# Substitutions in an antibody Fv against a DUF1652 protein

The target was a DUF1652 domain-containing protein, and the sequence used may represent just one domain of it.

Target sequence: MFPLLQLCQIVESGFYPLSCTCTVNPDGSLRVTIIDPESGRVKLLITGVSTATLTSVRETANFIGELRTELKAGRRAFAG

Starting antibody Fv: VH: EVQLVQSGAEVKKPGSSVKVSCKASGGISLLLGISWVRQAPGQGLEWMGGIIPIIDETNYAQKFQGRVTITADESTSTAYMELSSLRSEDTAVYYCARPPVGESDPESAFPSWGQGTLVTVSS VL: NFMLTQPHSVSESPGKTVTISCTRSSGSIRSNYVYWYQQRPGSAPTTVIYRNSERPSGVPDRFSGSIDSSSNSASLTISGLKTEDEADYYCQSLRGDEFYLVFGGGTKLTVL

Here is the predicted structure of the unmutated complex.
């Protein structure tokens, strides 16, 4: 189980060297924003991510892997 | 605050191997990644490789491919760099460094460095 | 694959301003963030600039970083030079979207 700040840091590290910001919404869900360092434009934004399923290394790695797949597909995914 | 503490200096003979450890303290998981950089006497910084455990990514500089192995043990918060087939030109200070880990915490948004480990390769 | 080229040495008097260049040989300097490290003799490097132009807390605001697309370079500028600024300075970038670091050759700053 990760403290919420540490969970955000782990998610952010999964996209280095891209700029990734992981923050907590007022309802406790996550907002993940990935920015292209060259242009400063958003490559991917997803919000409303439940932390209920991000309680282990494996679950968190799977989430990161899904977002990396979305990035490679070129989609600007929005989840709720 | 992230602190990286490395194992002590070593003296090695040519042809042997060395394994340097880098322990992360201050409550930070090694899932955030570690890079290894060396510096021969009077020389510049030279990247050797790095690991980001959460995405199972390990990369090595071309120069060290085949001689270097970088691993992480999450249970002990310790990363390792092993360099085999040592030669005298491998005499250097070896550093571990944490990559930037996100923009939500200003104290973690920039790399931090271990204190360095001197490895001397001599007959 | 690319190289980052820095001047081997620079020198300047206390109170003056020095700029250390870091020129990328191929691909855009803007493709990846540039970091700057200070290394005093016998010590580990410390970060003085991250993400092109940001300063860690505790780094004086007389240290600044910039990117120039026309010369394909990054610059570290130190104003109000102090003798304590005498050190080696390295720029560092990354290759593509990989965890793969590229360091500049380093610049020895002498404060006379």
């Amino acid at each position: 189980m990760f403290p919420l700040l540490q969970l955000c840091q782990i998610v952010e590290s999964g996209f280095y060297p891209l700029s990734c910001t992981c923050t907590v919404n007022p309802d406790g869900s996550l907002r993940v924003t990935i920015i292209d360092p060259e242009s400063g434009r958003v490559k991917l934004l997803i919000t409303g991510v439940s932390t209920a399923t991000l309680t282990s290394v494996r679950e968190t790695a799977n989430f990161i892997g899904e977002l990396r797949t979305e990035l490679k597909a070129g989609r600007r995914a929005f989840a709720g | 605050e992230v602190q990286l503490v490395q194992s002590g200096a070593e003296v090695k003979k040519p042809g042997s191997s060395v394994k340097v450890s880098c322990k992360a303290s201050g409550g930070i998981s090694l899932l955030l990644g570690i890079s290894w950089v060396r510096q021969a006497p009077g020389q510049g910084l030279e990247w050797m490789g790095g690991i980001i455990p959460i995405i199972d990514e390990t990369n090595y500089a071309q120069k060290f491919q085949g001689r270097v192995t970088i691993t992480a043990d999450e249970s002990t918060s310790t990363a390792y760099m092993e360099l085999s087939s040592l030669r005298s030109e491998d005499t250097a200070v070896y550093y571990c460094a944490r990559p930037p880990v996100g923009e939500s915490d200003p104290e973690s948004a920039f790399p931090s460095w271990g204190q360095g480990t001197l490895v001397t390769v001599s007959s | 694959n690319f190289m980052l080229t820095q001047p081997h040495s620079v020198s300047e008097s206390p109170g003056k301003t020095v700029t250390i260049s870091c020129t990328r040989s191929s691909g855009s300097i803007r493709s990846n963030y540039v970091y700057w490290y200070q290394q005093r003799p016998g010590s580990a490097p410390t970060t003085v600039i991250y993400r092109n132009s940001e300063r860690p807390s505790g780094v004086p605001d007389r240290f600044s970083g910039s990117i120039d697309s026309s010369s394909n370079s990054a610059s570290l500028t130190i104003s109000g030079l102090k003798t304590e600024d005498e050190a080696d300075y390295y720029c560092q970038s990354l290759r593509g979207d990989e965890f793969y670091l590229v360091f500049g050759g380093g610049t020895k700053l002498t404060v006379l």

The target's site combined a helical surface, including Q9, I10, E12, S13, I64 and R68, with strand residues around S19 and loops carrying F2, Y16, P17, P37 and E38. Antibody residues are always marked VH or VL here, and unmarked residues belong to the target. Numbering runs sequentially along each chain and follows no antibody scheme.

All structures and binding effects were predicted by a model, so experiments might show something different.

## Round 1: VH I28->Y and VH I52->K

In the starting design, VH I28 grazed Q6 and Q9, while VH I52 rested against Y16. With tyrosine and lysine in their places, predicted affinity rose, and both substitutions were kept.

VH K52 lay against S13 and hydrogen-bonded to the backbone of S13 and Y16, whereas VH Y28 had no stable contact in this model. Lysine can donate hydrogen bonds to exposed backbone carbonyls, which may have helped, but the paired change left the credit unresolved.

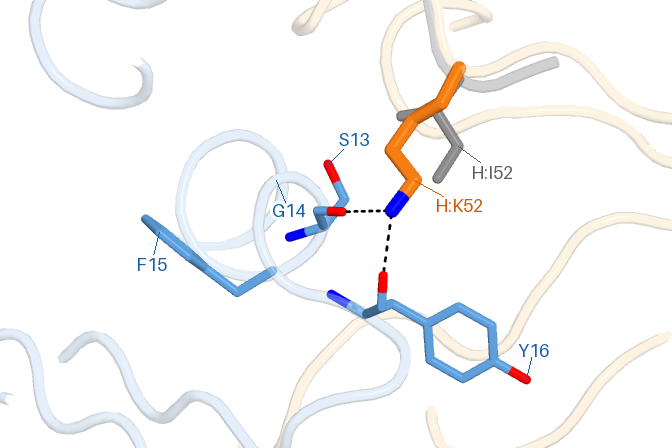
VH I52->K beside S13, G14, F15 and Y16, with the old side chain gray, the new one orange and target residues blue. These views use one predicted model apiece and draw its polar contacts as dashes; the text goes by what most predictions agree on, which may be fewer bonds.

## Round 2: VL Y33->S and VL Q92->I

VL Y33 sat against S19 and P37, and VL Q92 lightly touched Y16. Changing them to serine and isoleucine was predicted to weaken binding greatly, and the pair was dropped.

VL S33 only brushed Y16, and VL I92 found no steady partner. Contacts shifted elsewhere too, with VH K52 losing its bond to Y16. Serine probably could not cover the surface the ring had occupied, although either substitution could have contributed.

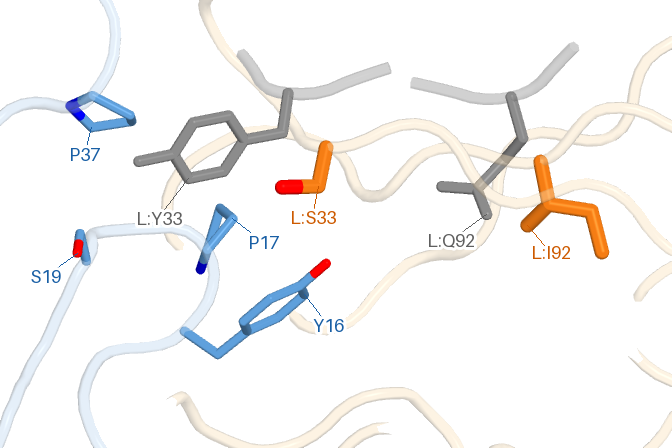
VL Y33->S and VL Q92->I with Y16, P17, S19 and P37.

## Round 3: VH V101->T and VL L101->E

VH V101 made glancing contact with Q9 and E12, while VL L101 had no consistent target contact. The modelled interface improved with threonine and glutamate, making this the best design so far.

VH T101 settled against S13, VL E101 just reached Y16, and VL D97 gained contact with L18. Polar side chains may have suited these partly polar surroundings better, though neither was tested alone.

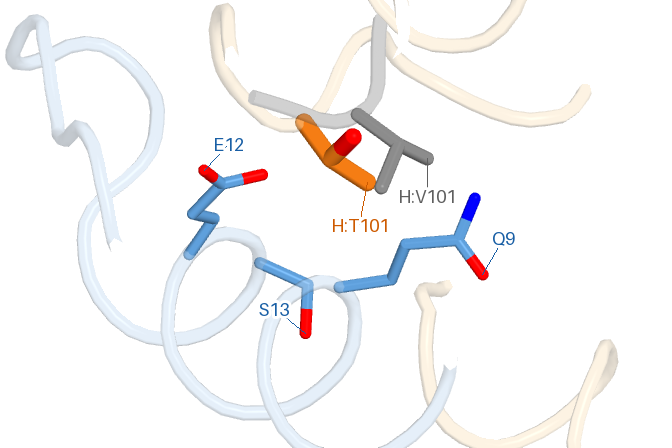
VH V101->T with Q9, E12 and S13.

## Round 4: VH E103->K

VH E103, in the third heavy-chain binding loop, only skimmed E12, C20 and T21. When lysine reversed its charge, predicted affinity fell sharply, so glutamate stayed.

The variant could not be placed reliably on the target, leaving no contacts from which to explain the loss.

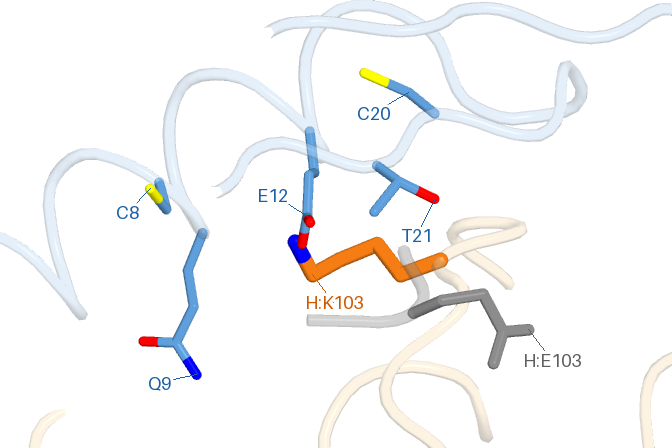
VH E103->K, with the variant overlaid on the earlier design's pose, near C8, Q9, E12, C20 and T21.

## Round 5: VH Y28->I and VH K52->I

These substitutions undid round 1. In the best design so far, VH Y28 now lay against F2, Q6 and I10, and VH K52 bonded to the backbone of S13 and Y16, close to the like-charged R68. The reverted design was predicted to bind far worse and was discarded.

VH I28 merely grazed Q6 and Q9, and VH I52 touched Y16 without those hydrogen bonds. Together, the aromatic packing and backbone bonds apparently outweighed any repulsion from R68.

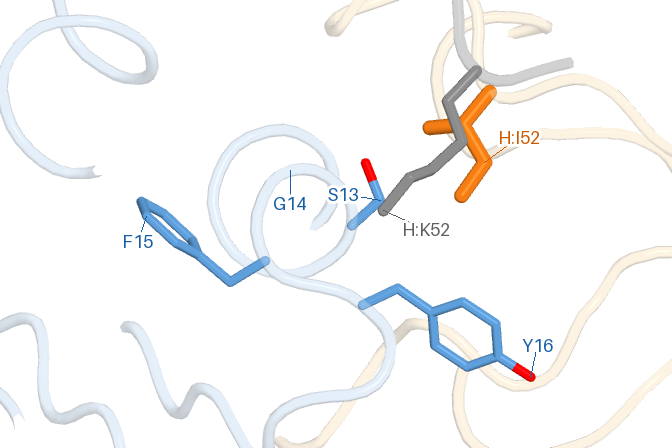
VH K52->I with S13, G14, F15 and Y16.

## Round 6: VH L32->Y and VL S28->I

VH L32 nestled against Q9, I10 and S13, while VL S28 barely reached E38. With tyrosine and isoleucine, the modelled interface deteriorated, and neither was kept.

VH Y32 retained that packing and hydrogen-bonded to Q9, and VL I28 remained peripheral. However, VH S108 lost its bond to Q9 and VH T101 lost contact with S13, suggesting that the larger ring might have displaced its neighbours.

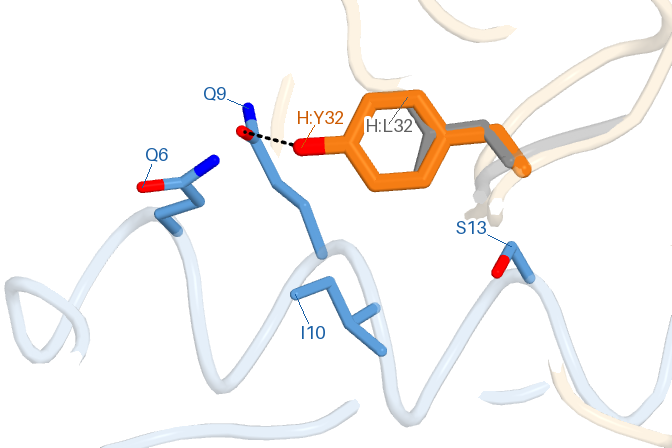
VH L32->Y with Q6, Q9, I10 and S13.

## Round 7: VL S28->G and VL L94->W

Glycine replaced VL S28, at the fringe of E38, and tryptophan replaced VL L94, which leaned on Y16 and P17. Predicted affinity was essentially unchanged, so the best design so far stood.

VL G28 made no steady contact, and VL W94 touched the same residues as leucine had. The extra bulk seemed to be tolerated without offering an advantage.

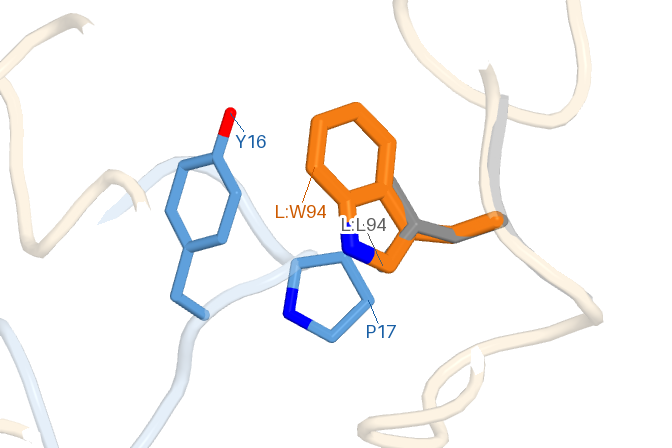
VL L94->W with Y16 and P17.

## Round 8: VH I55->A and VH P100->F

VH I55 rested on R68, and VH P100 on Y16. Introducing alanine and phenylalanine caused a large fall in predicted affinity, and both were rejected.

VH A55 scarcely reached G14 and R68, while VH F100 still met Y16. Both VH L32 and VH D105 lost contacts with Q9. Reduced packing on R68, the loss of proline's restraint on the loop, or both could have been responsible.

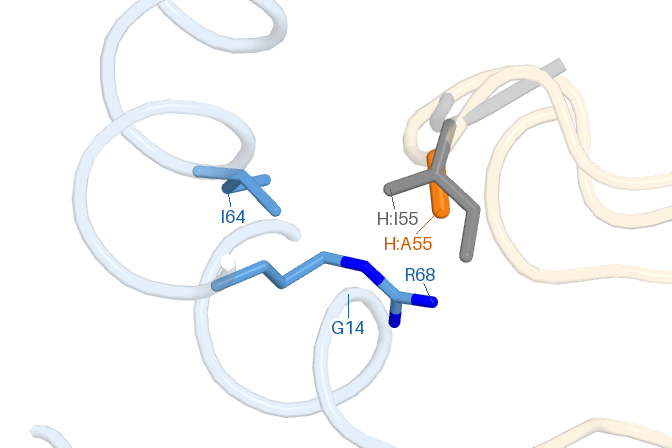
VH I55->A with G14, I64 and R68.

## Round 9: VH L32->Q and VH I54->V

VH L32 covered Q9, I10 and S13, and VH I54 fitted against I10, A61 and I64. The glutamine and valine variant was predicted to bind worse and was set aside.

VH Q32 kept the same partners, but VH V54 no longer reached A61, and VH S108 lost its bond to Q9. The hydrophobic patch around I10 may have been less well served by one more polar and one shorter side chain.

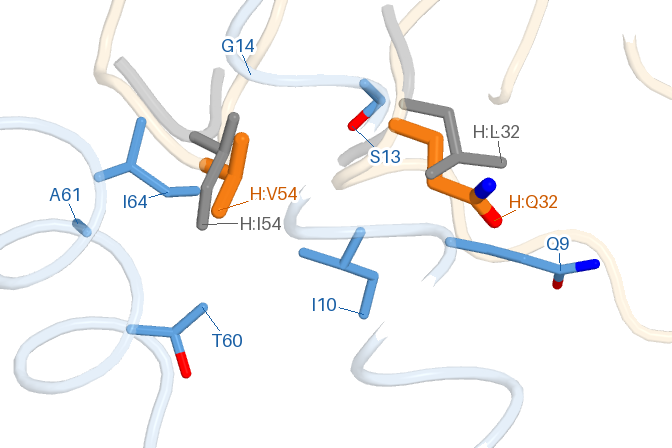
VH I54->V and VH L32->Q with Q9, I10, S13, A61, I64 and nearby residues.

## Round 10: VH E103->T

VH E103, with its faint contacts to E12, C20 and T21, was changed to neutral threonine. The modelled interface deteriorated markedly, and glutamate was retained.

VH T103 pressed against E12 and S13, but contacts vanished between VH L32 and S13, VH P99 and Y16, and VL Y33 and P37. Since lysine had also been costly, glutamate may have supported the loop's shape or charge balance in ways that direct contacts did not reveal.

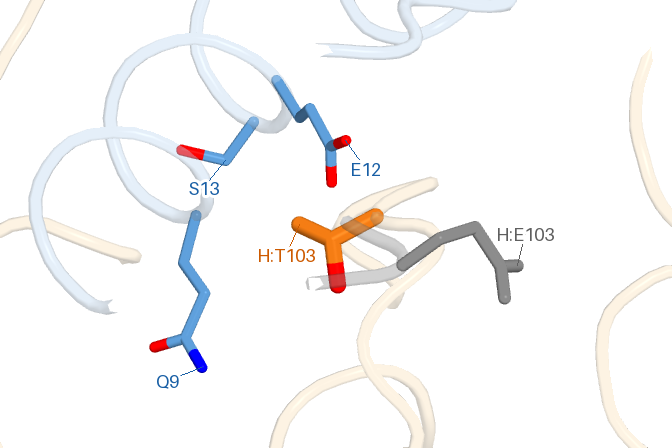
VH E103->T, with the earlier binder overlaid on the new pose, near Q9, E12 and S13.

## Round 11: VH Y28->W and VH S108->G

VH Y28 contacted F2, Q6 and I10, and VH S108 hydrogen-bonded to Q9. Tryptophan and glycine together were predicted to weaken binding severely and were not carried forward.

VH W28 kept F2 and Q6, adding a hydrogen bond to the latter, but lost I10. VH G108 had no lasting contact. Glycine removed the hydroxyl and may have loosened the loop, although its effect could not be separated from tryptophan's.

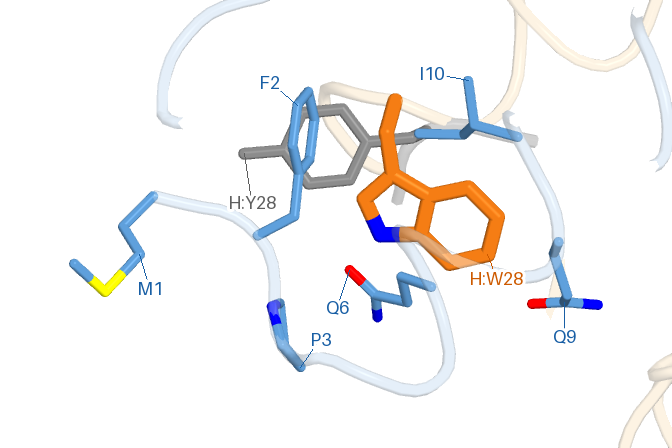
VH Y28->W with M1, F2, P3, Q6, Q9 and I10.

## Round 12: VH L31->W and VH S108->R

Tryptophan replaced VH L31, which lay against V57, and arginine replaced VH S108, a hydrogen-bond partner of Q9. Predicted affinity fell, and the pair was dropped.

VH W31 reached F2 as well as V57, but VH R108 only brushed Q9, and VH T101 lost S13. The added aromatic contact perhaps failed to offset the disturbed polar contacts.

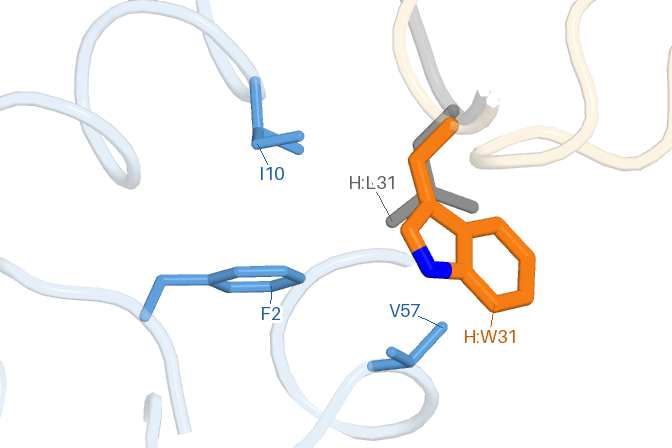
VH L31->W with F2, I10 and V57.

## Round 13: VL S31->H and VL D97->Y

VL S31 lightly touched P37 and E38, while VL D97 sat against L18. With histidine and tyrosine, the design was predicted to bind much worse and was discarded.

VL H31 stayed marginal. VL Y97 packed against L18 and L71, hydrogen-bonded to K43 and made a backbone hydrogen bond with R68. Meanwhile, VH I54 lost I64, and VH D105 and VH S108 lost their bonds to Q9. The local gains may have pulled the antibody away from more valuable contacts.

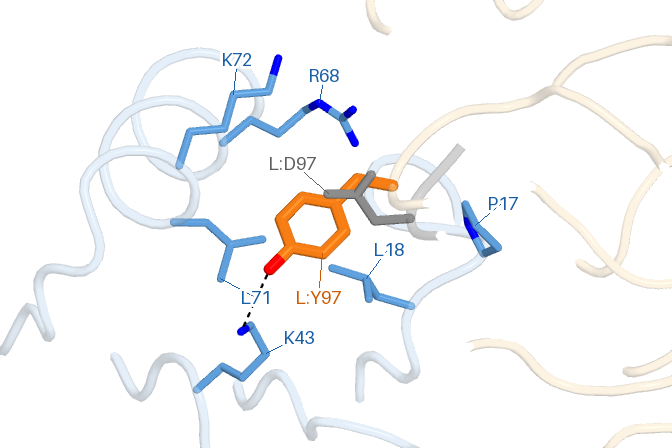
VL D97->Y with P17, L18, K43, R68, L71 and K72.

## Round 14: VH T101->I and VL L94->D

VH T101 touched S13, and VL L94 touched Y16 and P17. Exchanging them for isoleucine and aspartate was predicted to weaken binding, so neither was adopted.

VH I101 packed against Q9 and S13 and formed a backbone-to-backbone bond with S13. VL D94 kept leucine's partners and hydrogen-bonded to Y16. These gains did not explain the outcome, though partly burying aspartate's charge could have carried a cost.

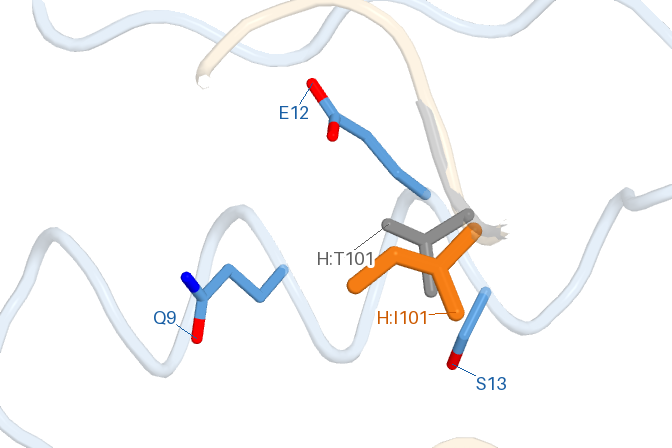
VH T101->I with Q9, E12 and S13.

## Round 15: VH Y28->G

Glycine removed the ring that VH Y28 had laid against F2, Q6 and I10. The modelled interface deteriorated, and tyrosine stayed.

VH G28 had no stable contact with the target. Because this substitution came alone, it showed that tyrosine contributed to predicted binding, probably through its packing.

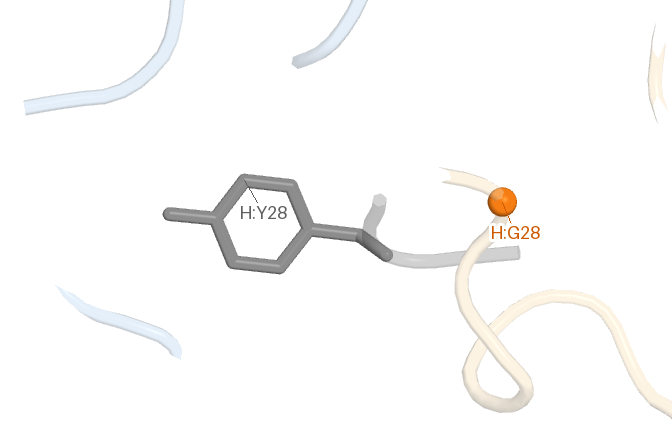
VH Y28->G, with the earlier binder overlaid on the new pose and no target residue close enough to draw.

## Round 16: VL E98->F

VL E98 had only a glancing contact with P17. Predicted affinity fell with phenylalanine, which was not kept.

VL F98 touched P17 just as lightly, so the contacts offered no explanation. Trading a charge for a hydrophobic ring with little to pack against may have been unfavorable.

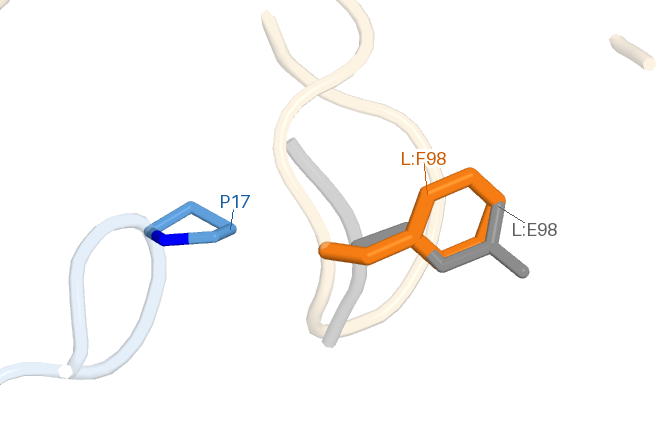
VL E98->F with P17.

## Round 17: VL L94->A

VL L94, lying against Y16 and P17, was shortened to alanine. The substitution was predicted to strengthen binding and was kept.

VL A94 touched only P17, while VL Q92 and VL E101 gained hydrogen bonds to Y16, and VL S28 gained one to E38. A small, uncharged side chain probably let polar neighbours reach Y16. Neither bulky tryptophan nor charged aspartate, each tested alongside another substitution, had produced those neighbours' bonds to Y16.

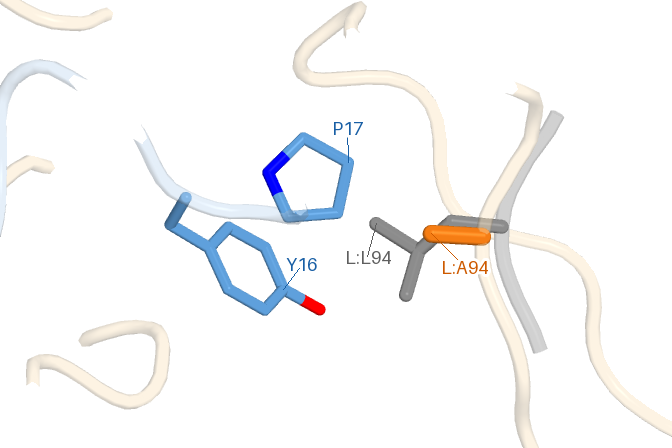
VL L94->A with Y16 and P17.

## The final design

The design from round 17 was the best overall. It carried VH I28->Y, VH I52->K, VH V101->T, VL L94->A and VL L101->E. It was predicted to bind far better than the starting Fv, and its interface was modelled with confidence.

Final sequences: VH: EVQLVQSGAEVKKPGSSVKVSCKASGGYSLLLGISWVRQAPGQGLEWMGGIKPIIDETNYAQKFQGRVTITADESTSTAYMELSSLRSEDTAVYYCARPPTGESDPESAFPSWGQGTLVTVSS VL: NFMLTQPHSVSESPGKTVTISCTRSSGSIRSNYVYWYQQRPGSAPTTVIYRNSERPSGVPDRFSGSIDSSSNSASLTISGLKTEDEADYYCQSARGDEFYEVFGGGTKLTVL

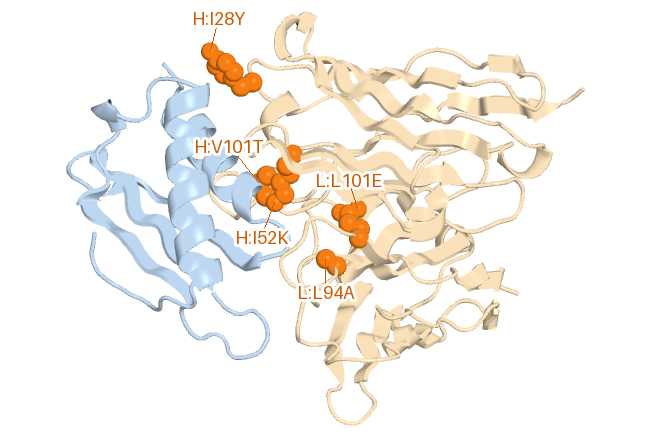
The whole final complex, with the target pale blue, the binder pale orange and side chains that differ from the start as orange spheres.

## What this target wanted from a binder

On the helical surface, the predictions favored hydrophobic cover: tyrosine at VH 28 near F2 and Q6, leucine at VH 32 over I10, and isoleucines at VH 54 and VH 55 toward I64 and R68. Polar contacts ran alongside, with VH K52 bonding to the backbone of S13, G14 and Y16, VH S104 to E12, and VH D105 and VH S108 to Q9. VH T101 rested on S13.

Around Y16, the favored arrangement combined packing from VH P99, VH P100 and VL F99 with hydrogen bonds from VL Q92 and VL E101, and a small residue at VL 94. VL Y33 covered S19 and P37. Single substitutions supported VH Y28, VH E103, VL A94 and VL E98 most directly, while the other preferences rested on paired changes or modelled contacts alone.

The predictions argued against replacing VH E103 or VL E98 merely because they made little contact, and against trimming the side chains over the helices. They also disfavored bulky additions that gained local contacts while established ones, especially the hydrogen bonds to Q9, were lost.